A tryptophan sits in a loop of the target, a YecA family protein, beside a helical surface lined with leucines and flanked by arginines. Facing it is a 63-residue minibinder with two helices. The structures here are predicted, and each verdict on binding is computed from their interfaces, not measured.

Target sequence, possibly a single domain of the protein: MTQNSQGTTARPKLDDKAFEAFIRARRPASPIWSMSGLDGYLTALIIGPKFIDPRKWIPELTGPDALNLPMETTEHRAVQTIVAEYNRISASLSETPKDHRPRFTRIDDQTFDIFDWDLCFLLGTGYAPRLWQPVLRGHAVTGDIIAPIRKLGEAKRKVTSQDAADVAEALVNIRTYFMPKRAKQKF

Starting binder sequence: DKEYEEYKKEMKKLLELFLKLLDIIYERMIKNAENEEDIKQIEEYIEKHKKEIYEDLKELDEE

In silico complex, binder last:
């Protein structure tokens, strides 16, 4: 049995399997459904042109009440998973960008499915579409990221480790592009 | 001027892409629906976000 079945005081964040089970069972339905989707969604929020208040986007993922529920609940633990992933991605991009890798879904030793990541990344850009537009319209810096969306009807979802590294480099470049705009925003 | 008209043209394409993204998200959400109430909530969620995009498109045409 997991630690949660005993009703103790403190609960750790949800692990990946438990988080995905929570998200897929959520009612009303969540727009994400996997850790890969979460990574894409959060990456857009982290590298984007302005800070988006977590009180605006966390309820979209976990349901409207999760931020108000007790620490022992699955909903609160799901929020802790989201915050932990946000912090991990942010630190990876700022402190060790050369090692950063998006969390695509592994198919086999050599290939990944980018679909969830890419879809949810683009969903995350929707919080500031006018500011994202120069990057998303097909700049040389961002062309690799937007290309899978343009090809959604072509079912080109599988990418290699090299493709993942190329996406990671593009994410670093996007973050650098937006950094001056983000620095002007006061907390 | 011509620079602003090009911006509007490209912004319209981006908003239309978001509409297509919402259709894809809808199909994924419906796949996990277990009953008619789930379907109803999914439809309301998707229609709310589509309405916001249509409003942005309308504002863009008026600019």
């Amino acid at each position: 049995m997991t630690q949660n079945s005993q009703g103790t005081t403190a609960r750790p964040k949800l692990d990946d399997k438990a988080f995905e089970a929570f998200i897929r069972a959520r009612r009303p339905a969540s727009p994400i459904w996997s850790m890969s989707g979460l990574d894409g969604y959060l990456t857009a929020l982290i590298i984007g042109p302005k800070f988006i208040d977590p009180r605006k986007w966390i309820p979209e993922l976990t349901g409207p009440d999760a931020l108000n529920l007790p620490m022992e609940t699955t909903e609160h633990r799901a929020v802790q998973t989201i915050v932990a992933e946000y912090n991990r991605i942010s630190a990876s991009l700022s402190e060790t960008p050369k090692d950063h890798r998006p969390r695509f879904t592994r198919i086999d030793d050599q290939t990944f499915d980018i679909f969830d990541w890419d879809l949810c990344f683009l969903l995350g850009t929707g919080y500031a579409p006018r500011l994202w537009q120069p990057v998303l319209r097909g700049h040389a810096v961002t062309g690799d990221i937007i290309a899978p969306i343009r090809k959604l009807g072509e079912a080109k979802r599988k990418v290699t480790s090299q493709d993942a590294a190329d996406v990671a480099e593009a994410l670093v470049n996007i973050r650098t592009y937006f950094m001056p705009k983000r620095a002007k925003q006061k907390f | 001027d011509k620079e602003y008209e090009e911006y509007k043209k490209e912004m319209k394409k981006l908003l239309e892409l978001f509409l297509k993204l919402l259709d894809i998200i809808y199909e994924r959400m419906i796949k996990n629906a277990e009953n008619e109430e789930d379907i109803k909530q999914i439809e309301e969620y998707i229609e709310k976000h589509k309405k916001e995009i249509y409003e942005d498109l309308k504002e863009l045409d008026e600019e």

Mutations always belong to the binder. Each variant is built on the current lead, the best design so far, and compared with it.

Is Y7R/R28K/E63D predicted to be good or bad for binding? Bad, by a wide margin. In the starting binder, Tyr7 rests against the target's Gln133 and the terminal Glu63 pairs with its Arg130. Binder Arg28, in the first helix, lies against target Trp33 and Phe115 and forms a salt bridge with Asp116. The variant cannot be placed reliably on the target, and no single mutation can be blamed.

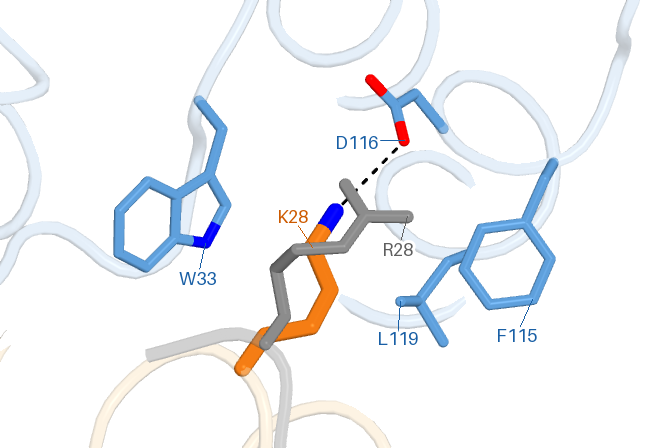
R28K is shown with the old side chain in gray, the new one in orange, and target Trp33, Phe115, Asp116 and Leu119 in blue. The close-ups each come from a single predicted structure, whose polar contacts are dashed; some don't hold up in repeat predictions, and the text doesn't count them.

Which label fits the prediction for N32D: beneficial, detrimental or neutral? Neutral. Binder Asn32, late in the first helix, hydrogen-bonds through its backbone to target Arg27. Aspartate keeps that bond and adds a salt bridge to target Arg24. However, binder Arg28 now lies close to Arg24 too, and their repulsion may cancel the gain. The starting design remains the current lead.

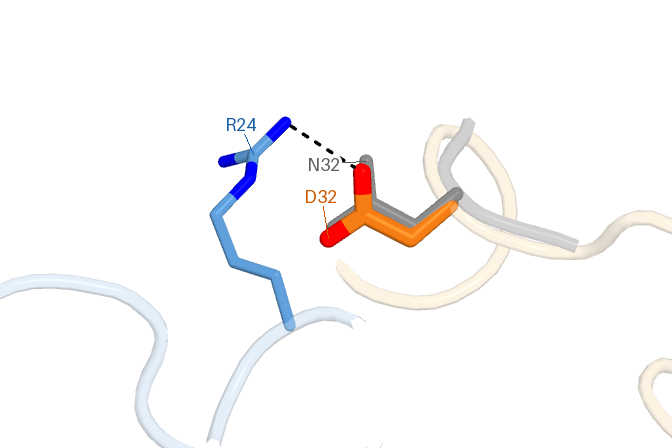
N32D is shown beside target Arg24.

Does Y7H retain, exceed or fall short of the current lead's predicted binding? It falls short. Tyrosine, early in the binder's first helix, leans on target Gln133, whereas the histidine variant has no dependable docked position. The larger ring may help seat this end of the helix, though the contacts cannot confirm it.

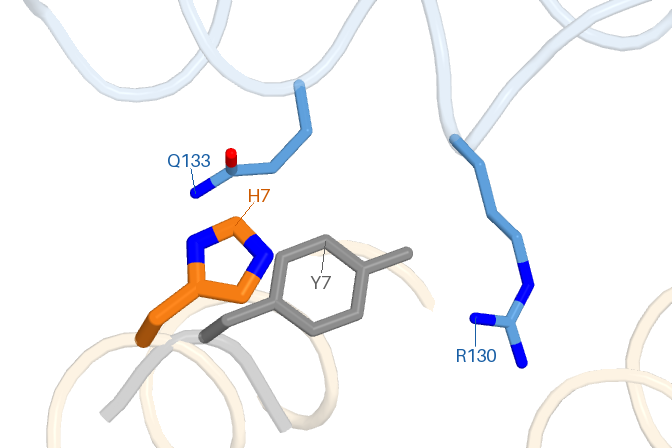
Y7H is shown near target Arg130 and Gln133.

Does K48R strengthen or weaken the modelled complex? It strengthens it. Lys48, in the binder's second helix, has no consistent partner, but arginine forms a salt bridge with target Glu60. Its longer reach and broad charged tip probably make the pairing easier, outweighing the loss of binder Tyr45's hydrogen bond to the same glutamate. K48R is carried forward.

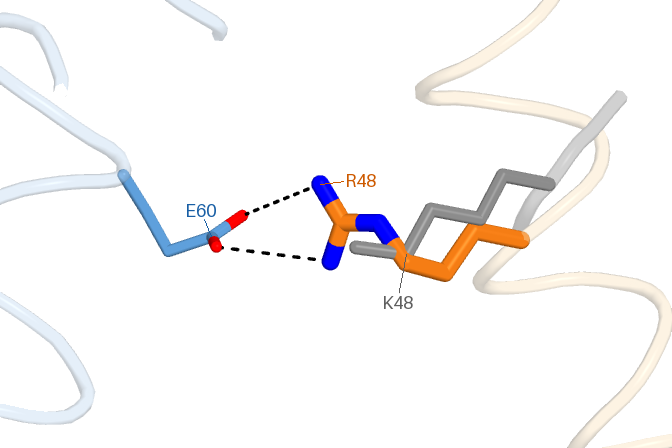
K48R is shown with target Glu60.

Is the binder predicted to be improved by F18T/E63D? It appears not; binding worsens sharply. Binder Phe18, midway along the first helix, touches target Pro129, while Glu63 has no stable contact in the current lead. The variant finds no trustworthy placement. Threonine may be too short to fill the space, and it favors helices less, but its effect is not isolated.

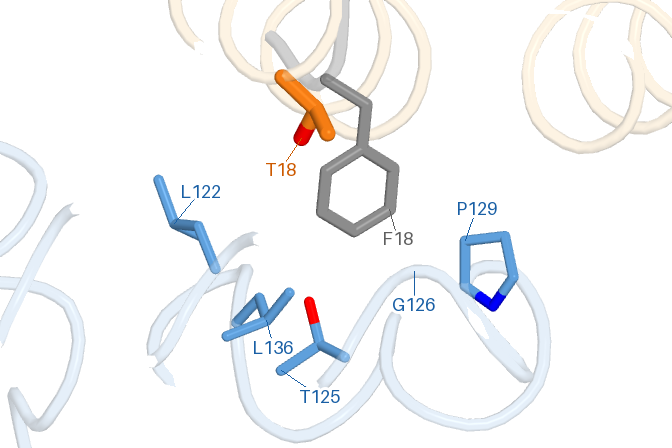
F18T is shown among target Leu122, Thr125, Gly126, Pro129 and Leu136.

For predicted binding, is R28Q good or bad? Bad. Glutamine still lies against target Trp33 and Phe115, but without a charge it loses arginine's salt bridge to Asp116. Binder Ile25 also slips away from target Pro31. In this setting, these losses seem to go uncompensated.

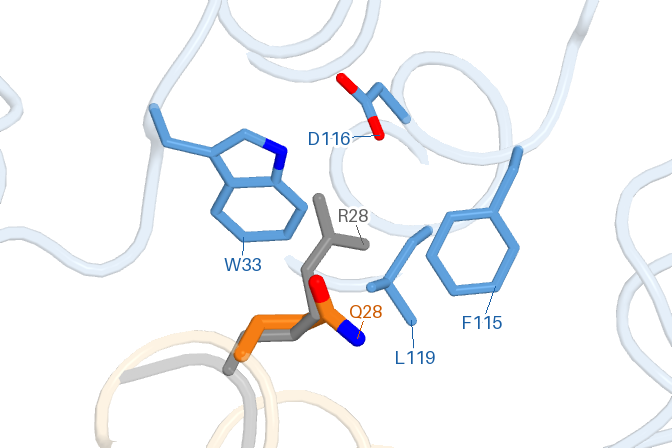
R28Q is shown with target Trp33, Phe115, Asp116 and Leu119.

Would you expect L14V/F18H to be beneficial, detrimental or neutral? Beneficial, with a large predicted gain. At binder position 14, valine keeps leucine's contacts with target Gln133 and Leu136 and adds Arg137. One turn along, His18 trades phenylalanine's contact with Pro129 for one with Gly126, and hydrogen-bonds to target Thr125 and the backbone of Leu122. Binder Glu10 and Lys13 also settle against Arg137.

A compact ring with polar nitrogens plausibly suits this stretch of target helix, although the credit belongs to the pair. Both mutations join the current lead.

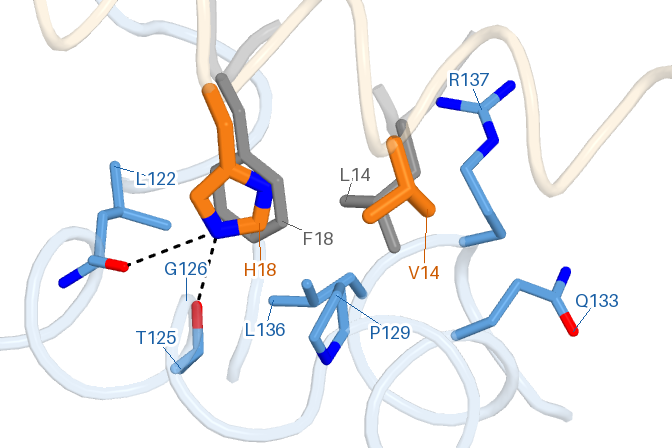
L14V/F18H is shown along target Leu122, Thr125, Gly126, Pro129, Gln133, Leu136 and Arg137.

Does I25V/L60Y match, beat or trail the current lead in predicted binding? It roughly matches it. Binder position 25 keeps its contact with target Pro31 and exchanges Leu119 for Leu123. In the second helix, binder Leu60 only grazes target Arg130, whereas tyrosine hydrogen-bonds to it. Binder Glu59 replaces Glu63 as that arginine's salt-bridge partner. These look like even trades, and neither mutation is kept.

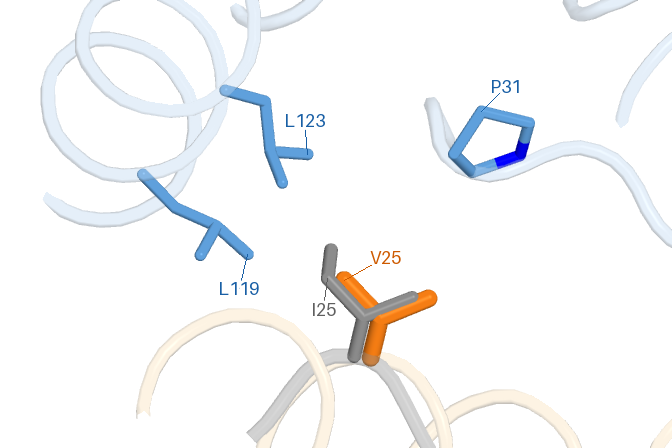
I25V is shown with target Pro31, Leu119 and Leu123.

Is H18W expected to strengthen or weaken the complex? It weakens it greatly in the prediction. Tryptophan keeps the hydrogen bond to target Thr125 and spreads onto Pro129 and Leu136, but loses histidine's bond to the Leu122 backbone. Binder Glu10 also loses its salt bridge to target Arg137. The bulkier ring may push the helix out of position, so touching more of the target need not mean fitting better.

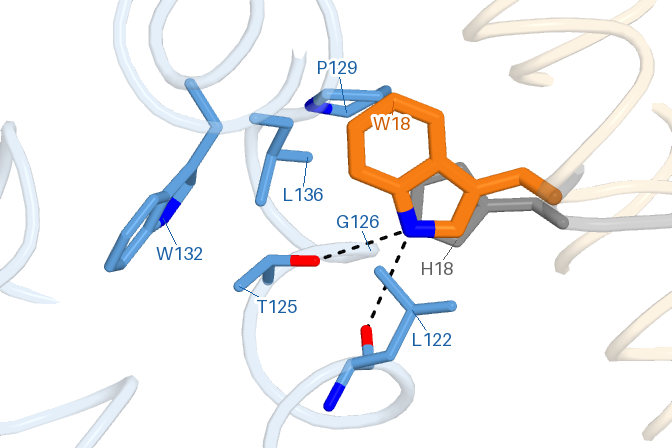
H18W is shown among target Leu122, Thr125, Gly126, Pro129, Trp132 and Leu136.

Does L21H improve the binder's predicted affinity? It appears not; the drop is steep. Binder Leu21, in the first helix, sits against target Leu119 and Leu122, and histidine touches the same residues. These greasy side chains offer its nitrogens no hydrogen bonds, so burying the ring is probably costly. Farther away, binder Tyr7 and Met11 lose their contacts with target Gln133 and Pro129, respectively.

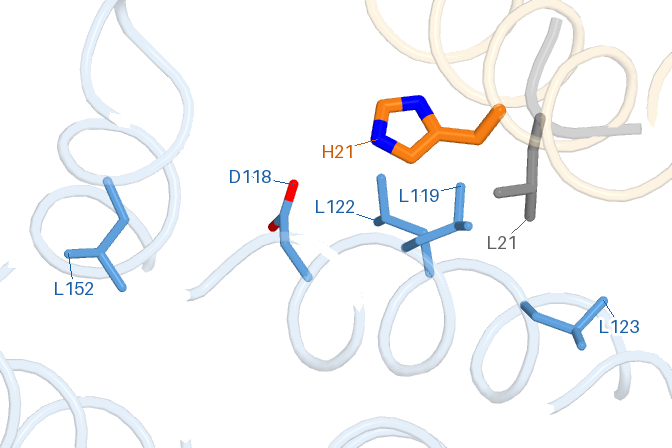
L21H is shown with target Asp118, Leu119, Leu122, Leu123 and Leu152.

Is E10Y good or bad for modelled binding? Very bad. Binder Glu10, in the first helix, lies along target Arg137 and forms a salt bridge with it. Tyrosine touches Arg137 and Gln133 but cannot form that bridge, and binder Tyr7 loses its own contact with Gln133. A rigid ring may crowd this polar edge of the site.

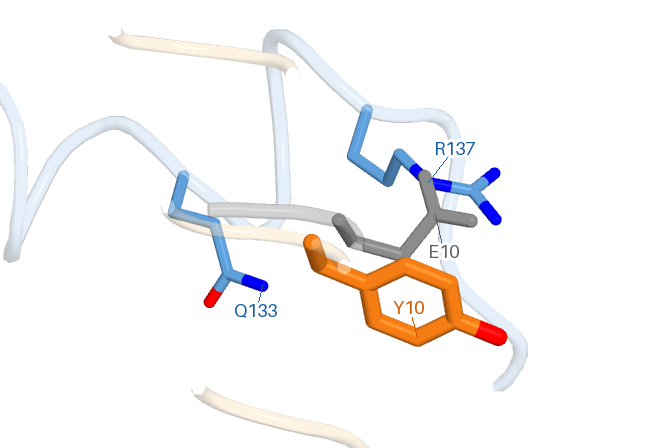
E10Y is shown beside target Gln133 and Arg137.

How would you label N32F/E63M: beneficial, detrimental or neutral? Detrimental, according to the prediction. Binder Phe32 keeps the backbone hydrogen bond to target Arg27 but loses the bond asparagine makes to the backbone of Arg24. At the binder's tail, methionine gives up Glu63's salt bridge to target Arg130 and finds no lasting partner. Either loss could contribute.

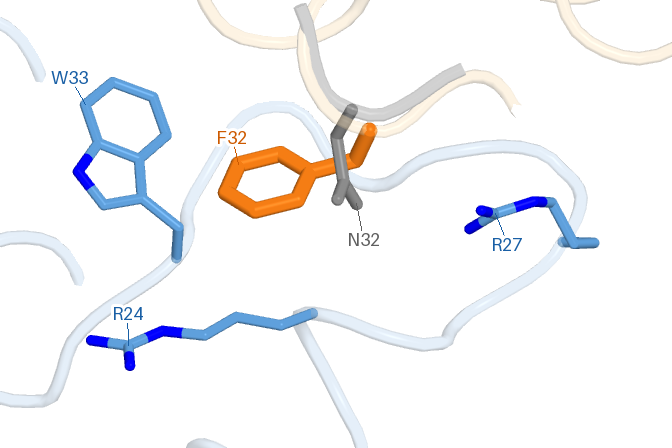
N32F is shown with target Arg24, Arg27 and Trp33.

Does L21V retain, exceed or fall short of the current lead's computed binding? It exceeds it. Valine keeps leucine's contacts with target Leu119 and Leu122 and adds Leu123, while binder His18 gains a contact with target Pro129. Unlike histidine, valine preserves the nonpolar character of this position, and its smaller size may let the helix nestle closer. L21V is carried forward.

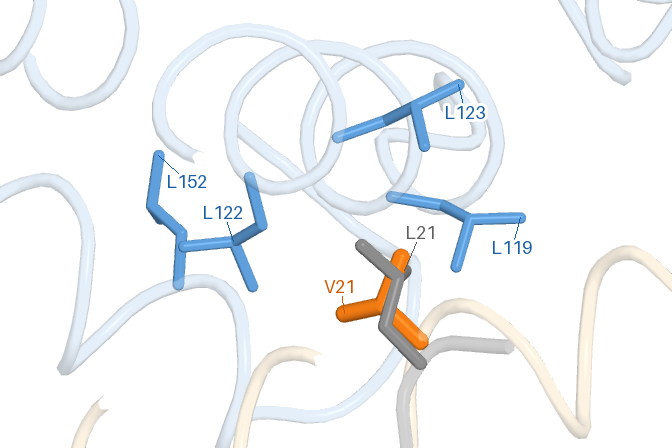
L21V is shown among target Leu119, Leu122, Leu123 and Leu152.

Does E10L/Y45L make the predicted complex stronger or weaker? Much weaker. Binder Leu10 loses glutamate's salt bridge and only brushes target Arg137. In the second helix, Tyr45 spans target Pro31 and Glu60, but the shorter leucine touches only Glu60. Both binder helices lose contacts, so the damage cannot be assigned to one mutation.

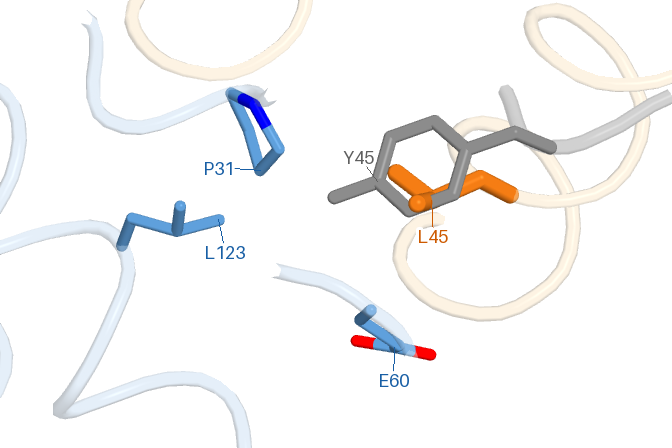
Y45L is shown with target Pro31, Glu60 and Leu123.

Is the binder improved by E10R? It appears not; predicted binding hardly changes. Arginine lies against target Gln133 and Arg137, without glutamate's salt bridge. That bridge therefore seems dispensable, and its loss alone cannot explain the tyrosine result. Perhaps this position needs a flexible, water-friendly side chain more than a particular charge. Glu10 stays.

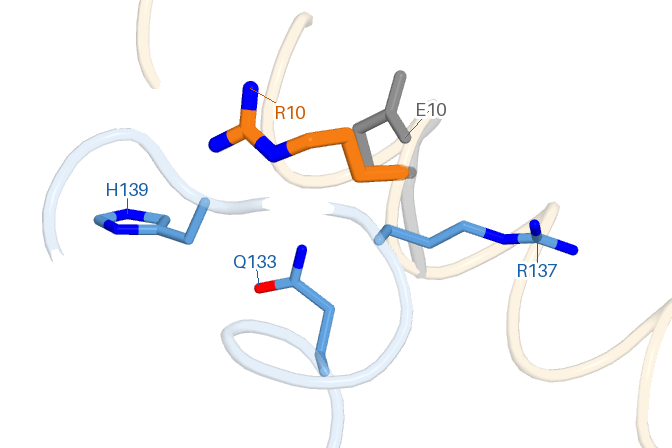
E10R is shown near target Gln133, Arg137 and His139.

Is V14E/E63A good or bad for predicted binding? Bad. Glutamate at binder position 14 still touches target Gln133 and Leu136 but loses valine's contact with Arg137, and it puts a charge beside a leucine. Ala63 cannot pair with target Arg130, and binder Glu10 loses its salt bridge as well. A poorly accommodated charge is one plausible cause, but it is not tested alone.

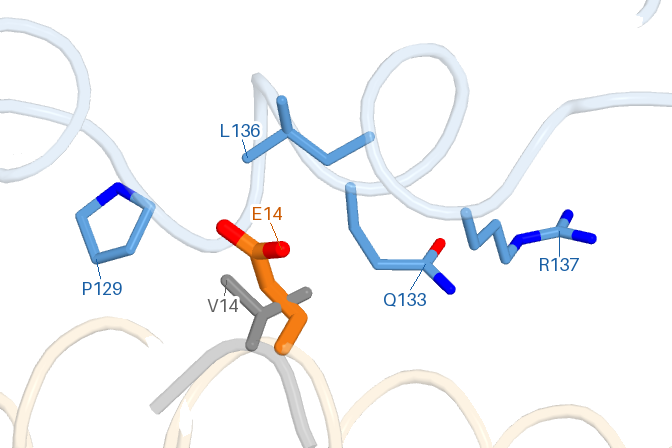
V14E is shown with target Pro129, Gln133, Leu136 and Arg137.

Is R28Q/N32F/H49K predicted to be beneficial, detrimental or neutral? Beneficial. Binder Gln28 gives up the salt bridge to target Asp116 but touches Phe115 as well as Trp33. Phe32 keeps asparagine's contact with Trp33 and its backbone bond to Arg27, and now also lies against target Arg24. In the second helix, Lys49 replaces histidine's hydrogen bond to target Glu60 with a salt bridge. Binder Ile24 and Ile25 gain nonpolar contacts too.

R28Q and N32F each appear in an earlier losing variant. Here they may complement each other around Trp33, or the lysine may outweigh their costs; nothing separates these explanations. All three are kept.

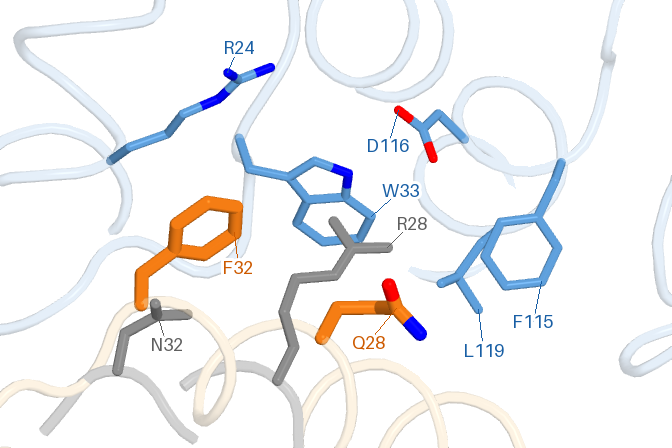
R28Q/N32F is shown with target Arg24, Trp33, Phe115, Asp116 and Leu119.

This variant is the best design overall. It carries L14V/F18H/L21V/R28Q/N32F/K48R/H49K, docks with confidence, and is predicted to bind far better than the starting design.

Final binder sequence: DKEYEEYKKEMKKVLELHLKVLDIIYEQMIKFAENEEDIKQIEEYIERKKKEIYEDLKELDEE

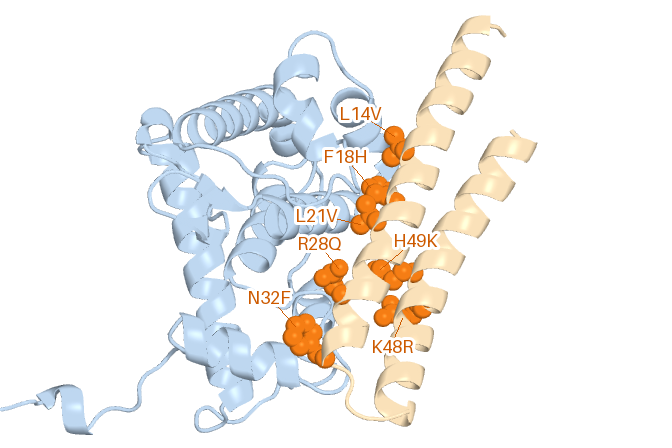
The whole final complex is shown with the target in pale blue, the binder in pale orange, and side chains that differ from the start as orange spheres.

What does this target want from a binder? The predictions favor a first helix with compact side chains along its contact face. Valine at binder position 21, supported by Ile24 and Ile25, covers the patch around target Leu119, Leu122 and Leu123. Histidine at 18, with a hydrogen bond to target Thr125, is favored together with valine at 14 against Leu136. Around target Trp33, Gln28 and Phe32 are favored in combination, with Lys49 also present. On the second helix, the predictions favor positive charge facing target Glu60, most clearly arginine at 48.

They argue against a polar ring at binder position 21, tryptophan at 18, histidine in place of Tyr7, and tyrosine at 10, where a flexible side chain of either charge serves. Threonine at 18, glutamate at 14, leucine at 45 and replacements for Glu63 are also suspect, though each appears only alongside other mutations.